# Optimization of a Minibinder Against a DUF1425 Domain-Containing Protein

The target was a DUF1425 domain-containing protein from an unclassified *Nitratiruptor*; the sequence used may be one domain of it. The binder was a helical minibinder of 74 residues.

Target sequence: MKRWLIALSVLFLLTGCAKSVSNETISNPDRNIVKNSYLEQKVEILDHHTRYTNGLLEAMVQLHNKTKDFQDLEYRFIWLDSDGFVAEKEPWQPLTLNGLETTQVNSIAHTPNATDFKFEIRQKQ

Starting design: LIRLVAEFARENLGDPDMRAAYAIYQEAVRQGLENDPETLEEMMFYLSQYLIDNEEDAEAQRIKELYKAWRAAQ

Predicted starting complex, target first:
């Protein structure tokens, strides 16, 4: 079970030798975030939470623009059933973050089958 | 099971979700994690996305059912 975390730590340790970084900087590989290394260099996920609102799963994600420049993005929530399969995929939503802005986005699944989520961002084209 | 998913992904690399699934497998092999249940879980997320646009793909549906049976046996 812990081998996935160990493998990630080894990868970051190789990179982190130049930065003198411990496994603390990679200790939070978030399974709820679809990996996007380009946008992770510019926008970071600070926090996420879930709760049930009227029997439906609600997810909240806090985003931070690490750069001084505007970031024009699109984001979406992808709702998963108990087997981890896609139950509902929301359309892309636009989001503009000012330099160094922190904001929260949220959504509620439209199906009671949703028990988990993934969150995806991409650069707006 | 994971090799079966990886082979399916390799045969369908025209699809971006299958490219992602196969890339996950390749990295897992490099790290010695090809038998980690979390590797399979992540690959199956991408297969389920593939199935949204390819619901009639019988092989992908069969793999999905094999995965569900595998999870139930854990």
């Amino acid at each position: 079970m812990k081998r996935w975390l160990i493998a990630l730590s080894v990868l970051f340790l190789l990179t982190g030798c130049a930065k003198s970084v411990s496994n603390e900087t990679i200790s939070n590989p978030d399974r709820n975030i679809v990996k996007n290394s380009y946008l992770e260099q510019k926008v970071e996920i600070l926090d996420h939470h879930t709760r049930y609102t009227n029997g439906l799963l609600e997810a909240m994600v806090q985003l931070h623009n690490k750069t001084k420049d505007f970031q024009d993005l699109e984001y979406r929530f992808i709702w998963l059933d108990s087997d981890g399969f896609v139950a509902e995929k929301e359309p892309w939503q636009p989001l503009t973050l000012n330099g160094l802005e922190t904001t929260q986005v949220n959504s509620i699944a439209h199906t009671p089958n949703a028990t988990d989520f993934k969150f995806e961002i991409r650069q707006k084209q | 099971l994971i090799r079966l998913v990886a082979e399916f992904a390799r045969e369908n690399l025209g699809d971006p979700d299958m490219r992602a699934a196969y890339a996950i497998y390749q990295e897992a092999v490099r790290q010695g994690l090809e038998n980690d249940p979390e590797t399979l879980e992540e690959m199956m997320f991408y297969l389920s996305q593939y199935l949204i646009d390819n619901e009639e793909d019988a092989e992908a549906q069969r793999i999905k059912e094999l995965y569900k049976a595998w999870r139930a046996a854990q």

All structures and binding effects described here are computed predictions, not measurements.

The starting design was modelled with its third and fourth helices against the target. On helix 3, binder Phe45 packed in a largely hydrophobic area formed by target Val34, Ile78, Leu80 and Val86, with Lys118 alongside. Binder Met44 and Ser48 contacted target Phe85, and the Ser48 side chain also hydrogen-bonded to the backbone of target Val86. Binder Ile52 lay against the same valine. Two polar contacts flanked this region: a salt bridge from binder Glu41 to target Arg31, and a hydrogen bond from binder Gln49 to target Lys89. On helix 4, binder Lys64, Tyr67 and Lys68 all lay against target Phe85, while binder Arg71 formed a salt bridge with target Asp83 and hydrogen-bonded to the backbone of target Ser82.

Mutations were then introduced in small groups, each into the best design so far, called here the working design.

## 1. Glu27Lys + Thr39Val + Lys64Met

The predicted consequence of Glu27Lys + Thr39Val + Lys64Met was strongly weakened binding, so the starting design remained the working design. Binder Glu27 and Thr39 had no steady target contact, whereas Lys64, on helix 4, had lain against target Phe85. No dependable pose was obtained for the mutant, so its new contacts cannot be described. Methionine is flexible and hydrophobic but lacks lysine's positive charge, which may have mattered here; the three mutations were not separated.

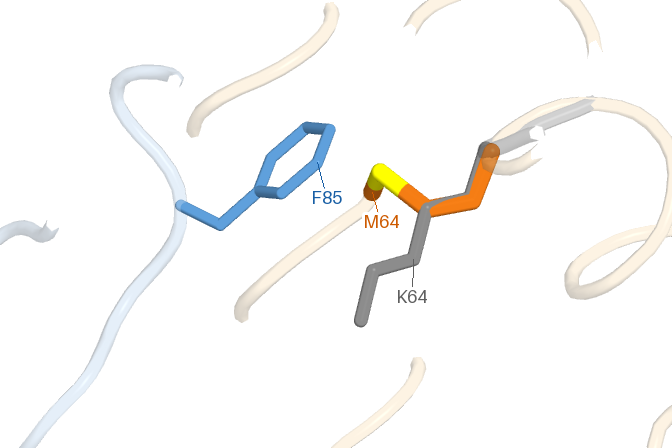
Close-up of Lys64Met near target Phe85, with the old side chain in gray, the new one in orange and the target in blue, the variant laid onto the earlier design's pose. Here and below, any dashes link polar atoms that lie close in one sampled model; some don't hold up in repeat predictions, and the text doesn't count them.

## 2. Ala28Lys + Leu33Ile + Ser48Arg

Ala28Lys + Leu33Ile + Ser48Arg, when placed in the working design, was predicted to shift binding to the target very unfavorably, and it was not adopted. Binder Ala28 and Leu33 had made no steady contact. Ser48 sat on helix 3, touching target Phe85 and hydrogen-bonding to the backbone of target Val86. The model did not settle on a reliable arrangement for the mutant. A plausible reason is size: arginine is much bulkier than the serine that had fitted at this close contact.

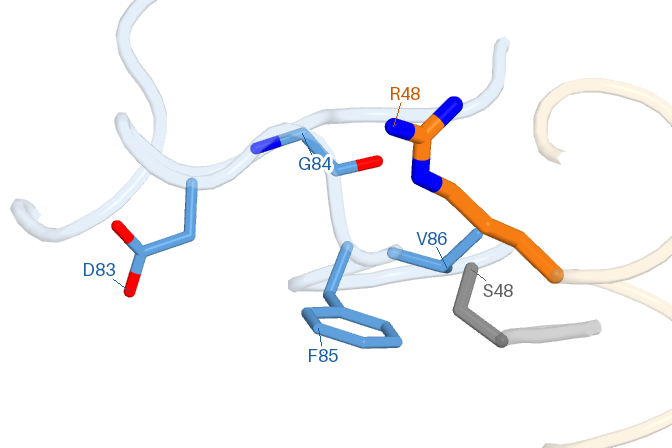
Close-up of Ser48Arg with target residues Asp83, Gly84, Phe85 and Val86.

## 3. Met44Arg + Ser48Lys + Lys68Glu

For the mutant Met44Arg + Ser48Lys + Lys68Glu, binding to the target was predicted to be greatly diminished, and the working design was again retained. All three original side chains had touched target Phe85: Met44 and Ser48 from helix 3, Lys68 from helix 4. Ser48 had also bonded to the Val86 backbone. The mutant's placement was too uncertain to show what replaced these contacts. Exchanging hydrophobic Met44 for charged arginine probably suited the aromatic Phe85 surface poorly, although the group does not isolate that effect.

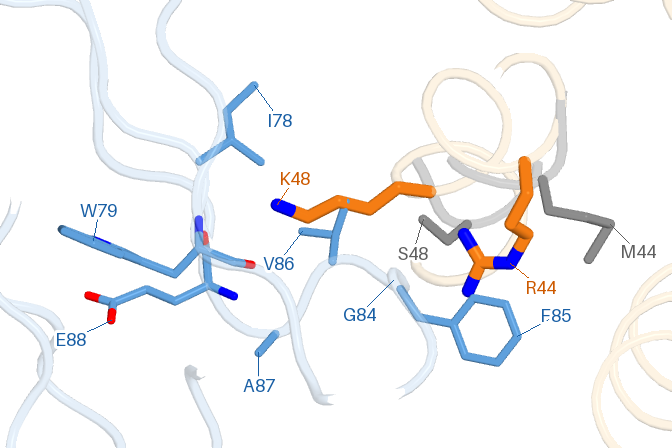
Close-up of Ser48Lys and Met44Arg near target Phe85 and Val86, the variant laid onto the earlier design's pose.

## 4. Glu38Ile + Gln49Ser

Swapped into the working design, Glu38Ile + Gln49Ser was predicted to boost binding to the target by a large margin, and both mutations were carried forward. At position 38, glutamate and isoleucine alike made only marginal contact with target Arg31. At position 49, on helix 3, the glutamine had packed against target Lys89 and hydrogen-bonded to it. Serine kept a side-chain hydrogen bond to this lysine and added one from its own backbone.

Nearby, binder Ile52 gained packing on Lys89 and binder Asp53 a salt bridge with it. On helix 4, the Arg71 hydrogen bond moved to the backbone of target Asp83. The smaller serine may have allowed a closer approach to Lys89, but the share owed to Glu38Ile is unknown.

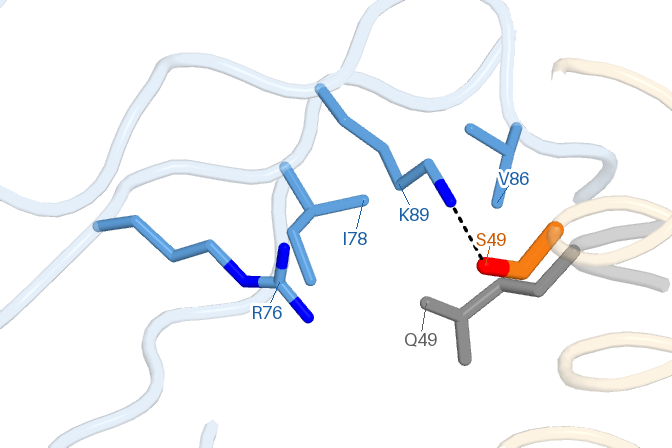
Close-up of Gln49Ser with target residues Arg76, Ile78, Val86 and Lys89.

## 5. Ile52Met + Tyr67Ala + Arg71Phe

Carrying Ile52Met + Tyr67Ala + Arg71Phe, the binder was predicted to bind about as well as the working design, which was left unchanged. Met52 retained the contacts of Ile52 with target Val86 and Lys89 and added one with Ala87. Ala67 lost the tyrosine's contact with target Phe85, while Phe71 gave up the arginine's polar contacts with target Asp83 and packed on Phe85 instead. The pose shifted, and binder Lys68 formed a new salt bridge with Asp83. The likely explanation is compensation: an aromatic ring on Phe85 and a positive charge at Asp83 were both still present, supplied by different residues.

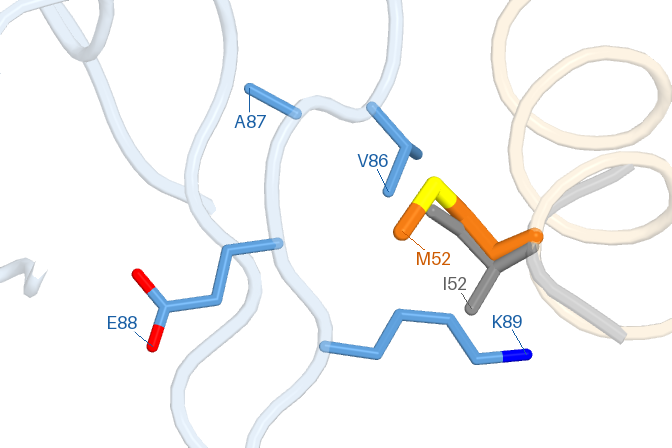
Close-up of Ile52Met with target residues Val86, Ala87, Glu88 and Lys89, the old binder laid onto the new pose.

## 6. Phe45Trp + Ile52Arg

The predicted consequence of Phe45Trp + Ile52Arg was severely weakened binding, and neither mutation was kept. Binder Phe45 had occupied the area between target Val34, Ile78, Leu80, Val86 and Lys118; Ile52, one helical turn or so further along, had packed on target Val86 and Lys89. No trustworthy pose emerged for the pair. Arginine at position 52 would bring a positive charge towards the positively charged Lys89, a probable source of repulsion. The separate effect of tryptophan could not be judged.

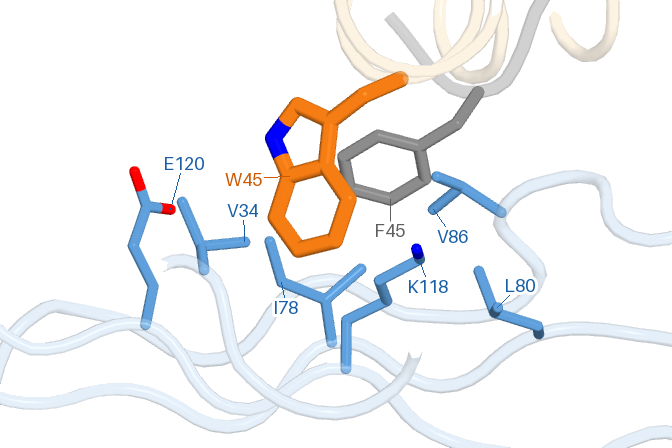
Close-up of Phe45Trp with target residues Val34, Ile78, Leu80, Val86, Lys118 and Glu120.

## 7. Ser48Val + Tyr67Met

Ser48Val + Tyr67Met, when placed in the working design, was predicted to shift binding to the target very unfavorably, and the working design stood. Ser48 had packed on target Phe85 and Val86 and hydrogen-bonded to the Val86 backbone, while Tyr67 had lain on Phe85 from helix 4. The mutant's position against the target could not be modelled with confidence. Valine is close to serine in size but has no hydroxyl group, so loss of the hydrogen bond is a reasonable, though unisolated, explanation.

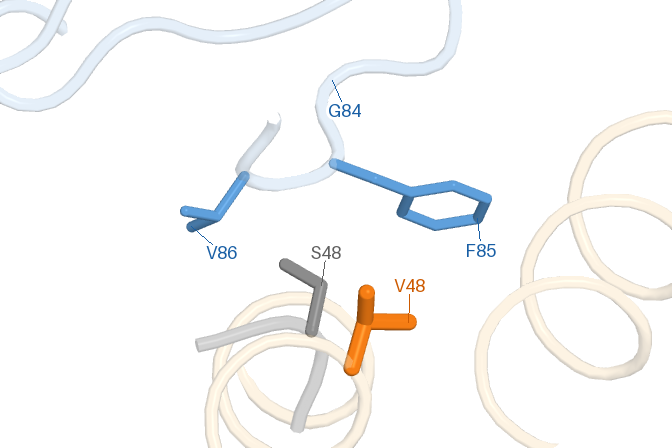
Close-up of Ser48Val with target residues Gly84, Phe85 and Val86, the variant laid onto the earlier design's pose.

## 8. Ser48Met + Lys64Ile

For the mutant Ser48Met + Lys64Ile, predicted binding to the target was greatly diminished, and it was set aside. The two original residues approached target Phe85 from different helices, and Ser48 additionally bonded to the backbone of Val86. With no well-defined pose for the mutant, only the lost chemistry can be discussed. Methionine cannot replace serine's side-chain hydrogen bond, which may have contributed. Lys64Ile removed a positive charge at the same time.

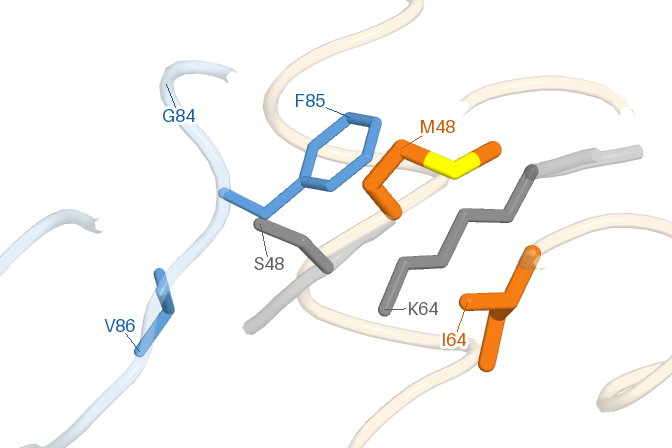
Close-up of Ser48Met and Lys64Ile with target residues Gly84, Phe85 and Val86, the variant laid onto the earlier design's pose.

## 9. Phe45Trp + Ser48Met + Arg71Glu

Swapped into the working design, Phe45Trp + Ser48Met + Arg71Glu was predicted to impair binding to the target severely; the working design did not change. The mutations affected the hydrophobic contacts of Phe45, the Val86 backbone hydrogen bond of Ser48, and the salt bridge from Arg71 to target Asp83. The prediction gave no firm pose for the mutant. Glutamate at position 71 would set a negative charge near the negative Asp83, so repulsion is likely to have been part of the problem.

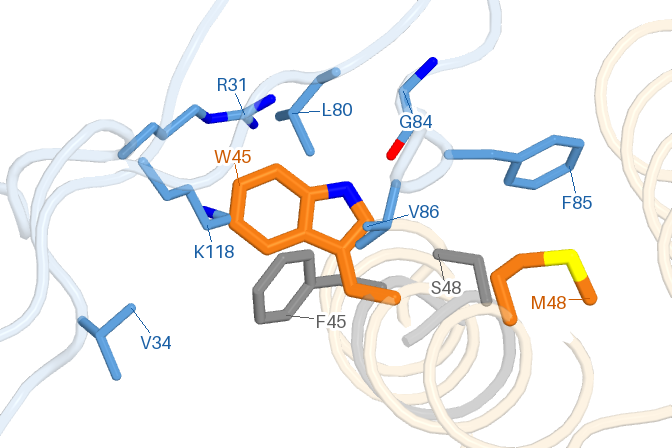
Close-up of Phe45Trp and Ser48Met near target Val34, Leu80, Phe85, Val86 and Lys118, the variant laid onto the earlier design's pose.

## 10. Glu41Arg + Arg71Gln

Carrying Glu41Arg + Arg71Gln, the binder was predicted to bind worse than the working design, which was retained. Binder Glu41 had paired with target Arg31, and Arg71 with target Asp83; neither replacement made a steady contact. The pose shifted. Binder Glu42 and Lys64 formed new salt bridges with target Lys118 and Asp81, and Ile63 reached Phe85, but Lys68 left Phe85. The new contacts apparently did not make up for two lost charge pairs.

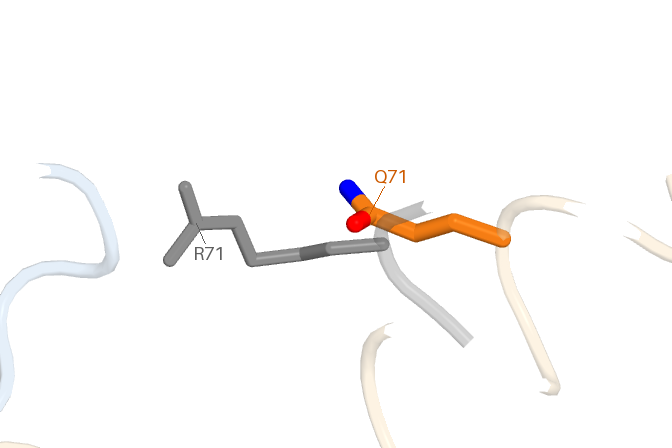
Close-up of Arg71Gln, the old binder laid onto the new pose, with no target residue close enough to be drawn.

## 11. Ser49Lys + Asp53Thr + Lys64Leu

The predicted consequence of Ser49Lys + Asp53Thr + Lys64Leu was markedly weakened binding, and the working design was kept. Ser49 had bonded to target Lys89 through both its backbone and its side chain, Asp53 had formed a salt bridge with the same lysine, and Lys64 had packed on target Phe85. The mutant could not be placed reliably. Lysine at position 49 probably introduced repulsion with Lys89, while threonine at 53 removed a favorable opposite charge.

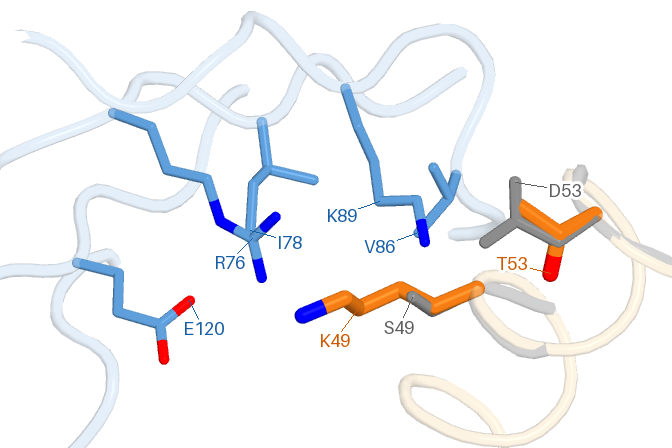
Close-up of Ser49Lys and Asp53Thr near target Lys89, Val86 and Glu120, the variant laid onto the earlier design's pose.

## 12. Tyr67His + Arg71Gly

Tyr67His + Arg71Gly, when placed in the working design, was predicted to shift binding to the target very unfavorably, and it was rejected. His67 still packed on target Phe85, as Tyr67 had. Gly71, however, made no steady contact, so the salt bridge and backbone hydrogen bond of Arg71 at target Asp83 were gone, and the pose shifted. Glycine has no side chain with which to replace them, which may account for part of the loss.

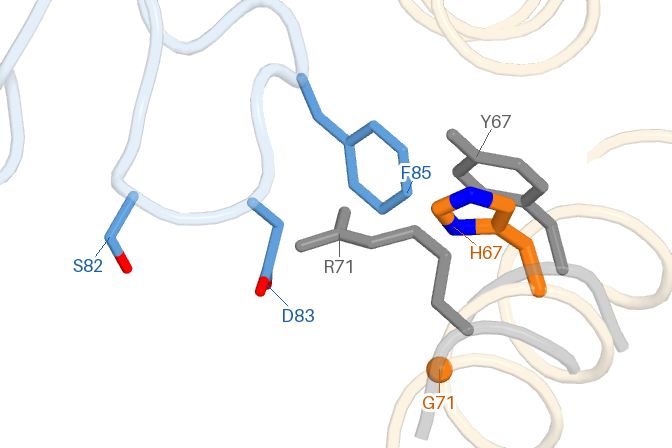
Close-up of Arg71Gly and Tyr67His with target residues Ser82, Asp83 and Phe85.

## 13. Ser48Asp + Asp53Pro + Lys68Met

For the mutant Ser48Asp + Asp53Pro + Lys68Met, predicted binding to the target was greatly diminished, and the working design continued unchanged. The mutations replaced Ser48 beside target Phe85 and Val86, the Asp53 partner of target Lys89, and Lys68 on Phe85. No credible pose was available for comparison. Proline tends to disrupt helices, and position 53 lies in helix 3, so damage to the helix is a likely contributor.

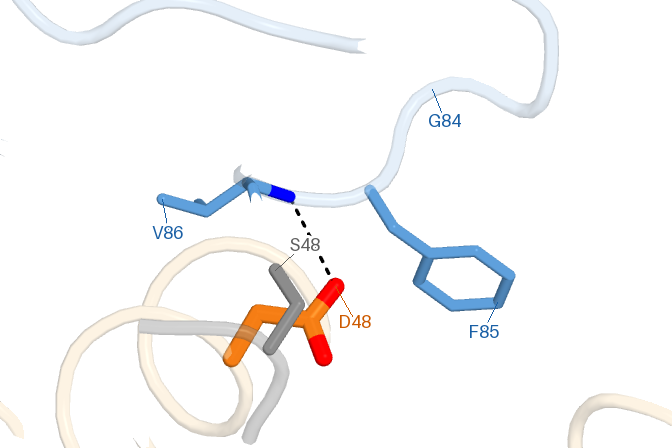
Close-up of Ser48Asp with target residues Gly84, Phe85 and Val86.

## 14. Leu1Met + Ile24Val + Asn35Lys

Swapped into the working design, Leu1Met + Ile24Val + Asn35Lys was predicted to boost binding to the target, and all three mutations were carried forward. None of these positions made a steady target contact before or after the change: residues 1 and 35 lay in loops and residue 24 in helix 2. The pose shifted, but the contacts do not explain the improvement, nor do they show which mutation was responsible.

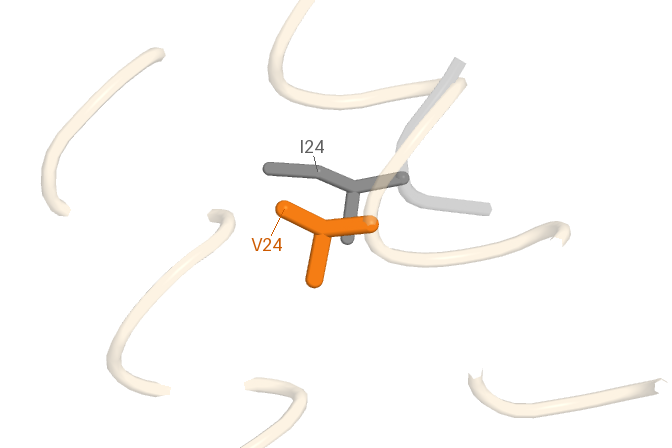
Close-up of Ile24Val, with no target residue close enough to be drawn.

## 15. Ser49Asn + Tyr67Leu + Lys68Ala

Carrying Ser49Asn + Tyr67Leu + Lys68Ala, the binder was predicted to bind far worse than the working design, which was retained. Ser49 had held target Lys89 by two hydrogen bonds, while Tyr67 and Lys68 had covered target Phe85. The mutant's pose was unresolved. Leucine is hydrophobic but not aromatic, and alanine is much shorter than lysine, so poorer cover of Phe85 is a possible cause.

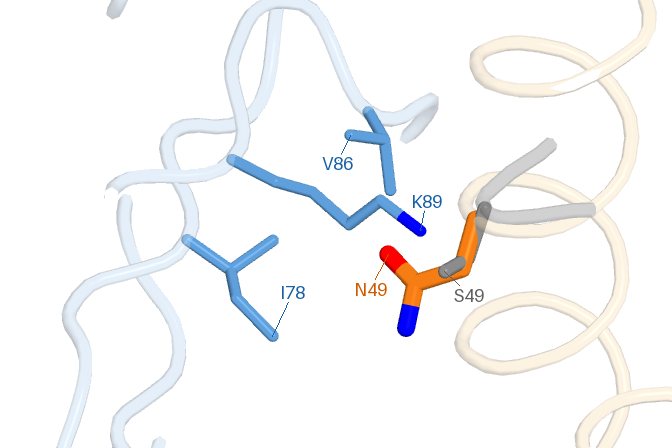
Close-up of Ser49Asn with target residues Ile78, Val86 and Lys89, the variant laid onto the earlier design's pose.

## 16. Asp53Gln + Lys68Trp

The predicted consequence of Asp53Gln + Lys68Trp was strongly weakened binding, and neither mutation entered the working design. Asp53 had formed a salt bridge with target Lys89, and Lys68 had packed on target Phe85. The model offered no secure pose for their replacements. Glutamine is polar but uncharged and cannot maintain the salt bridge, a probable but unisolated part of the effect.

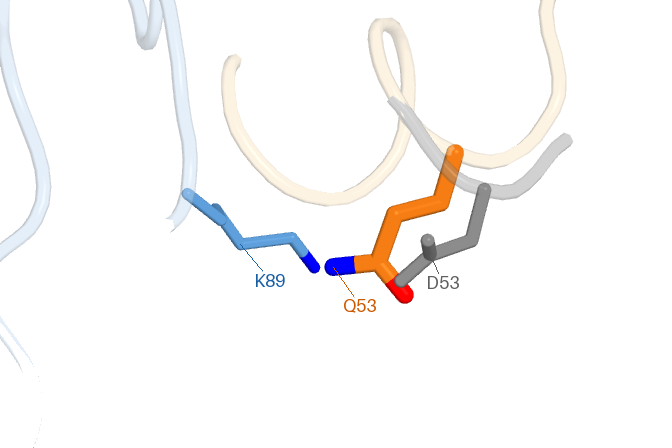
Close-up of Asp53Gln near target Lys89, the variant laid onto the earlier design's pose.

## 17. Asp17Lys + Asp53Gly + Arg71Tyr

Asp17Lys + Asp53Gly + Arg71Tyr, when placed in the working design, was predicted to shift binding to the target very unfavorably, and the working design was kept. In that design, Asp17 on helix 2 and Asp53 on helix 3 both formed salt bridges with target Lys89, while Arg71 engaged target Asp83. No clear pose was predicted for the mutant. Removing two negative charges around Lys89, and adding a positive one, probably turned attraction into repulsion.

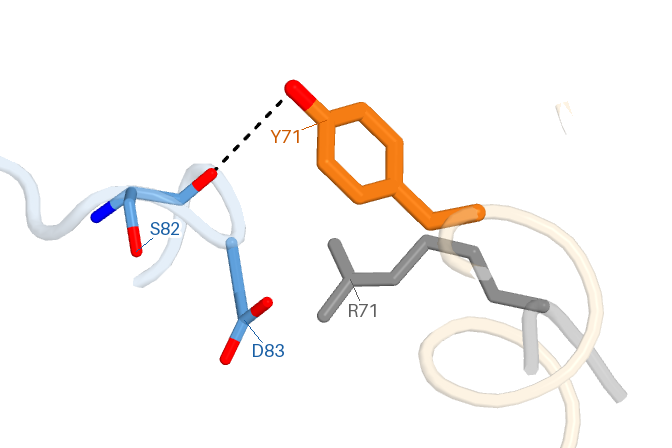
Close-up of Arg71Tyr with target residues Ser82 and Asp83.

## The final design

The best predicted design was the working design established by Leu1Met + Ile24Val + Asn35Lys, which also carried Glu38Ile + Gln49Ser. It was predicted to bind far better than the starting design, with a confidently modelled interface.

Final design: MIRLVAEFARENLGDPDMRAAYAVYQEAVRQGLEKDPITLEEMMFYLSSYLIDNEEDAEAQRIKELYKAWRAAQ

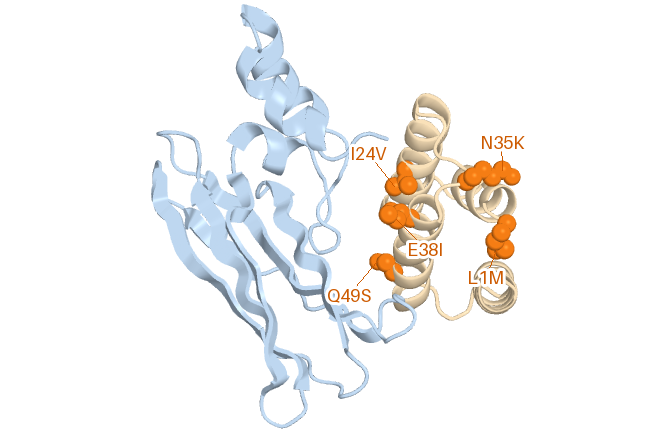
The whole final complex, with the target in pale blue, the binder in pale orange and the side chains that differ from the start as orange spheres.

## What this target wants from a binder

The predictions favor a hydrophobic center bordered by matched charges. Position 45 carries the center, where phenylalanine packs among target Val34, Ile78, Leu80 and Val86; tryptophan appeared only in groups that fared badly. Position 52 favors a hydrophobic side chain: methionine was compatible with unchanged predicted binding, whereas arginine appeared in a much weaker pair. Serine is favored at position 48, since larger, charged and purely hydrophobic replacements all accompanied large losses, though never alone.

Around target Lys89, the predictions favor serine at position 49 and negative charge at positions 17 and 53. Added positive charge there is best avoided, as is proline within the helix. Glutamate at position 41 suits target Arg31.

Target Phe85 favors cover from Met44, Lys64, Tyr67 and Lys68. These contacts are partly interchangeable, because losing Tyr67 was tolerated when Phe71 packed there instead. Similarly, target Asp83 favors a positive partner, normally Arg71 but in one case Lys68. Glutamate, glutamine, glycine and tyrosine at position 71 all occurred in weaker designs.

Most mutations were tested in groups, so these preferences remain provisional. The gain from positions 1, 24 and 35 is also a reminder that residues without steady target contact can influence the predicted result.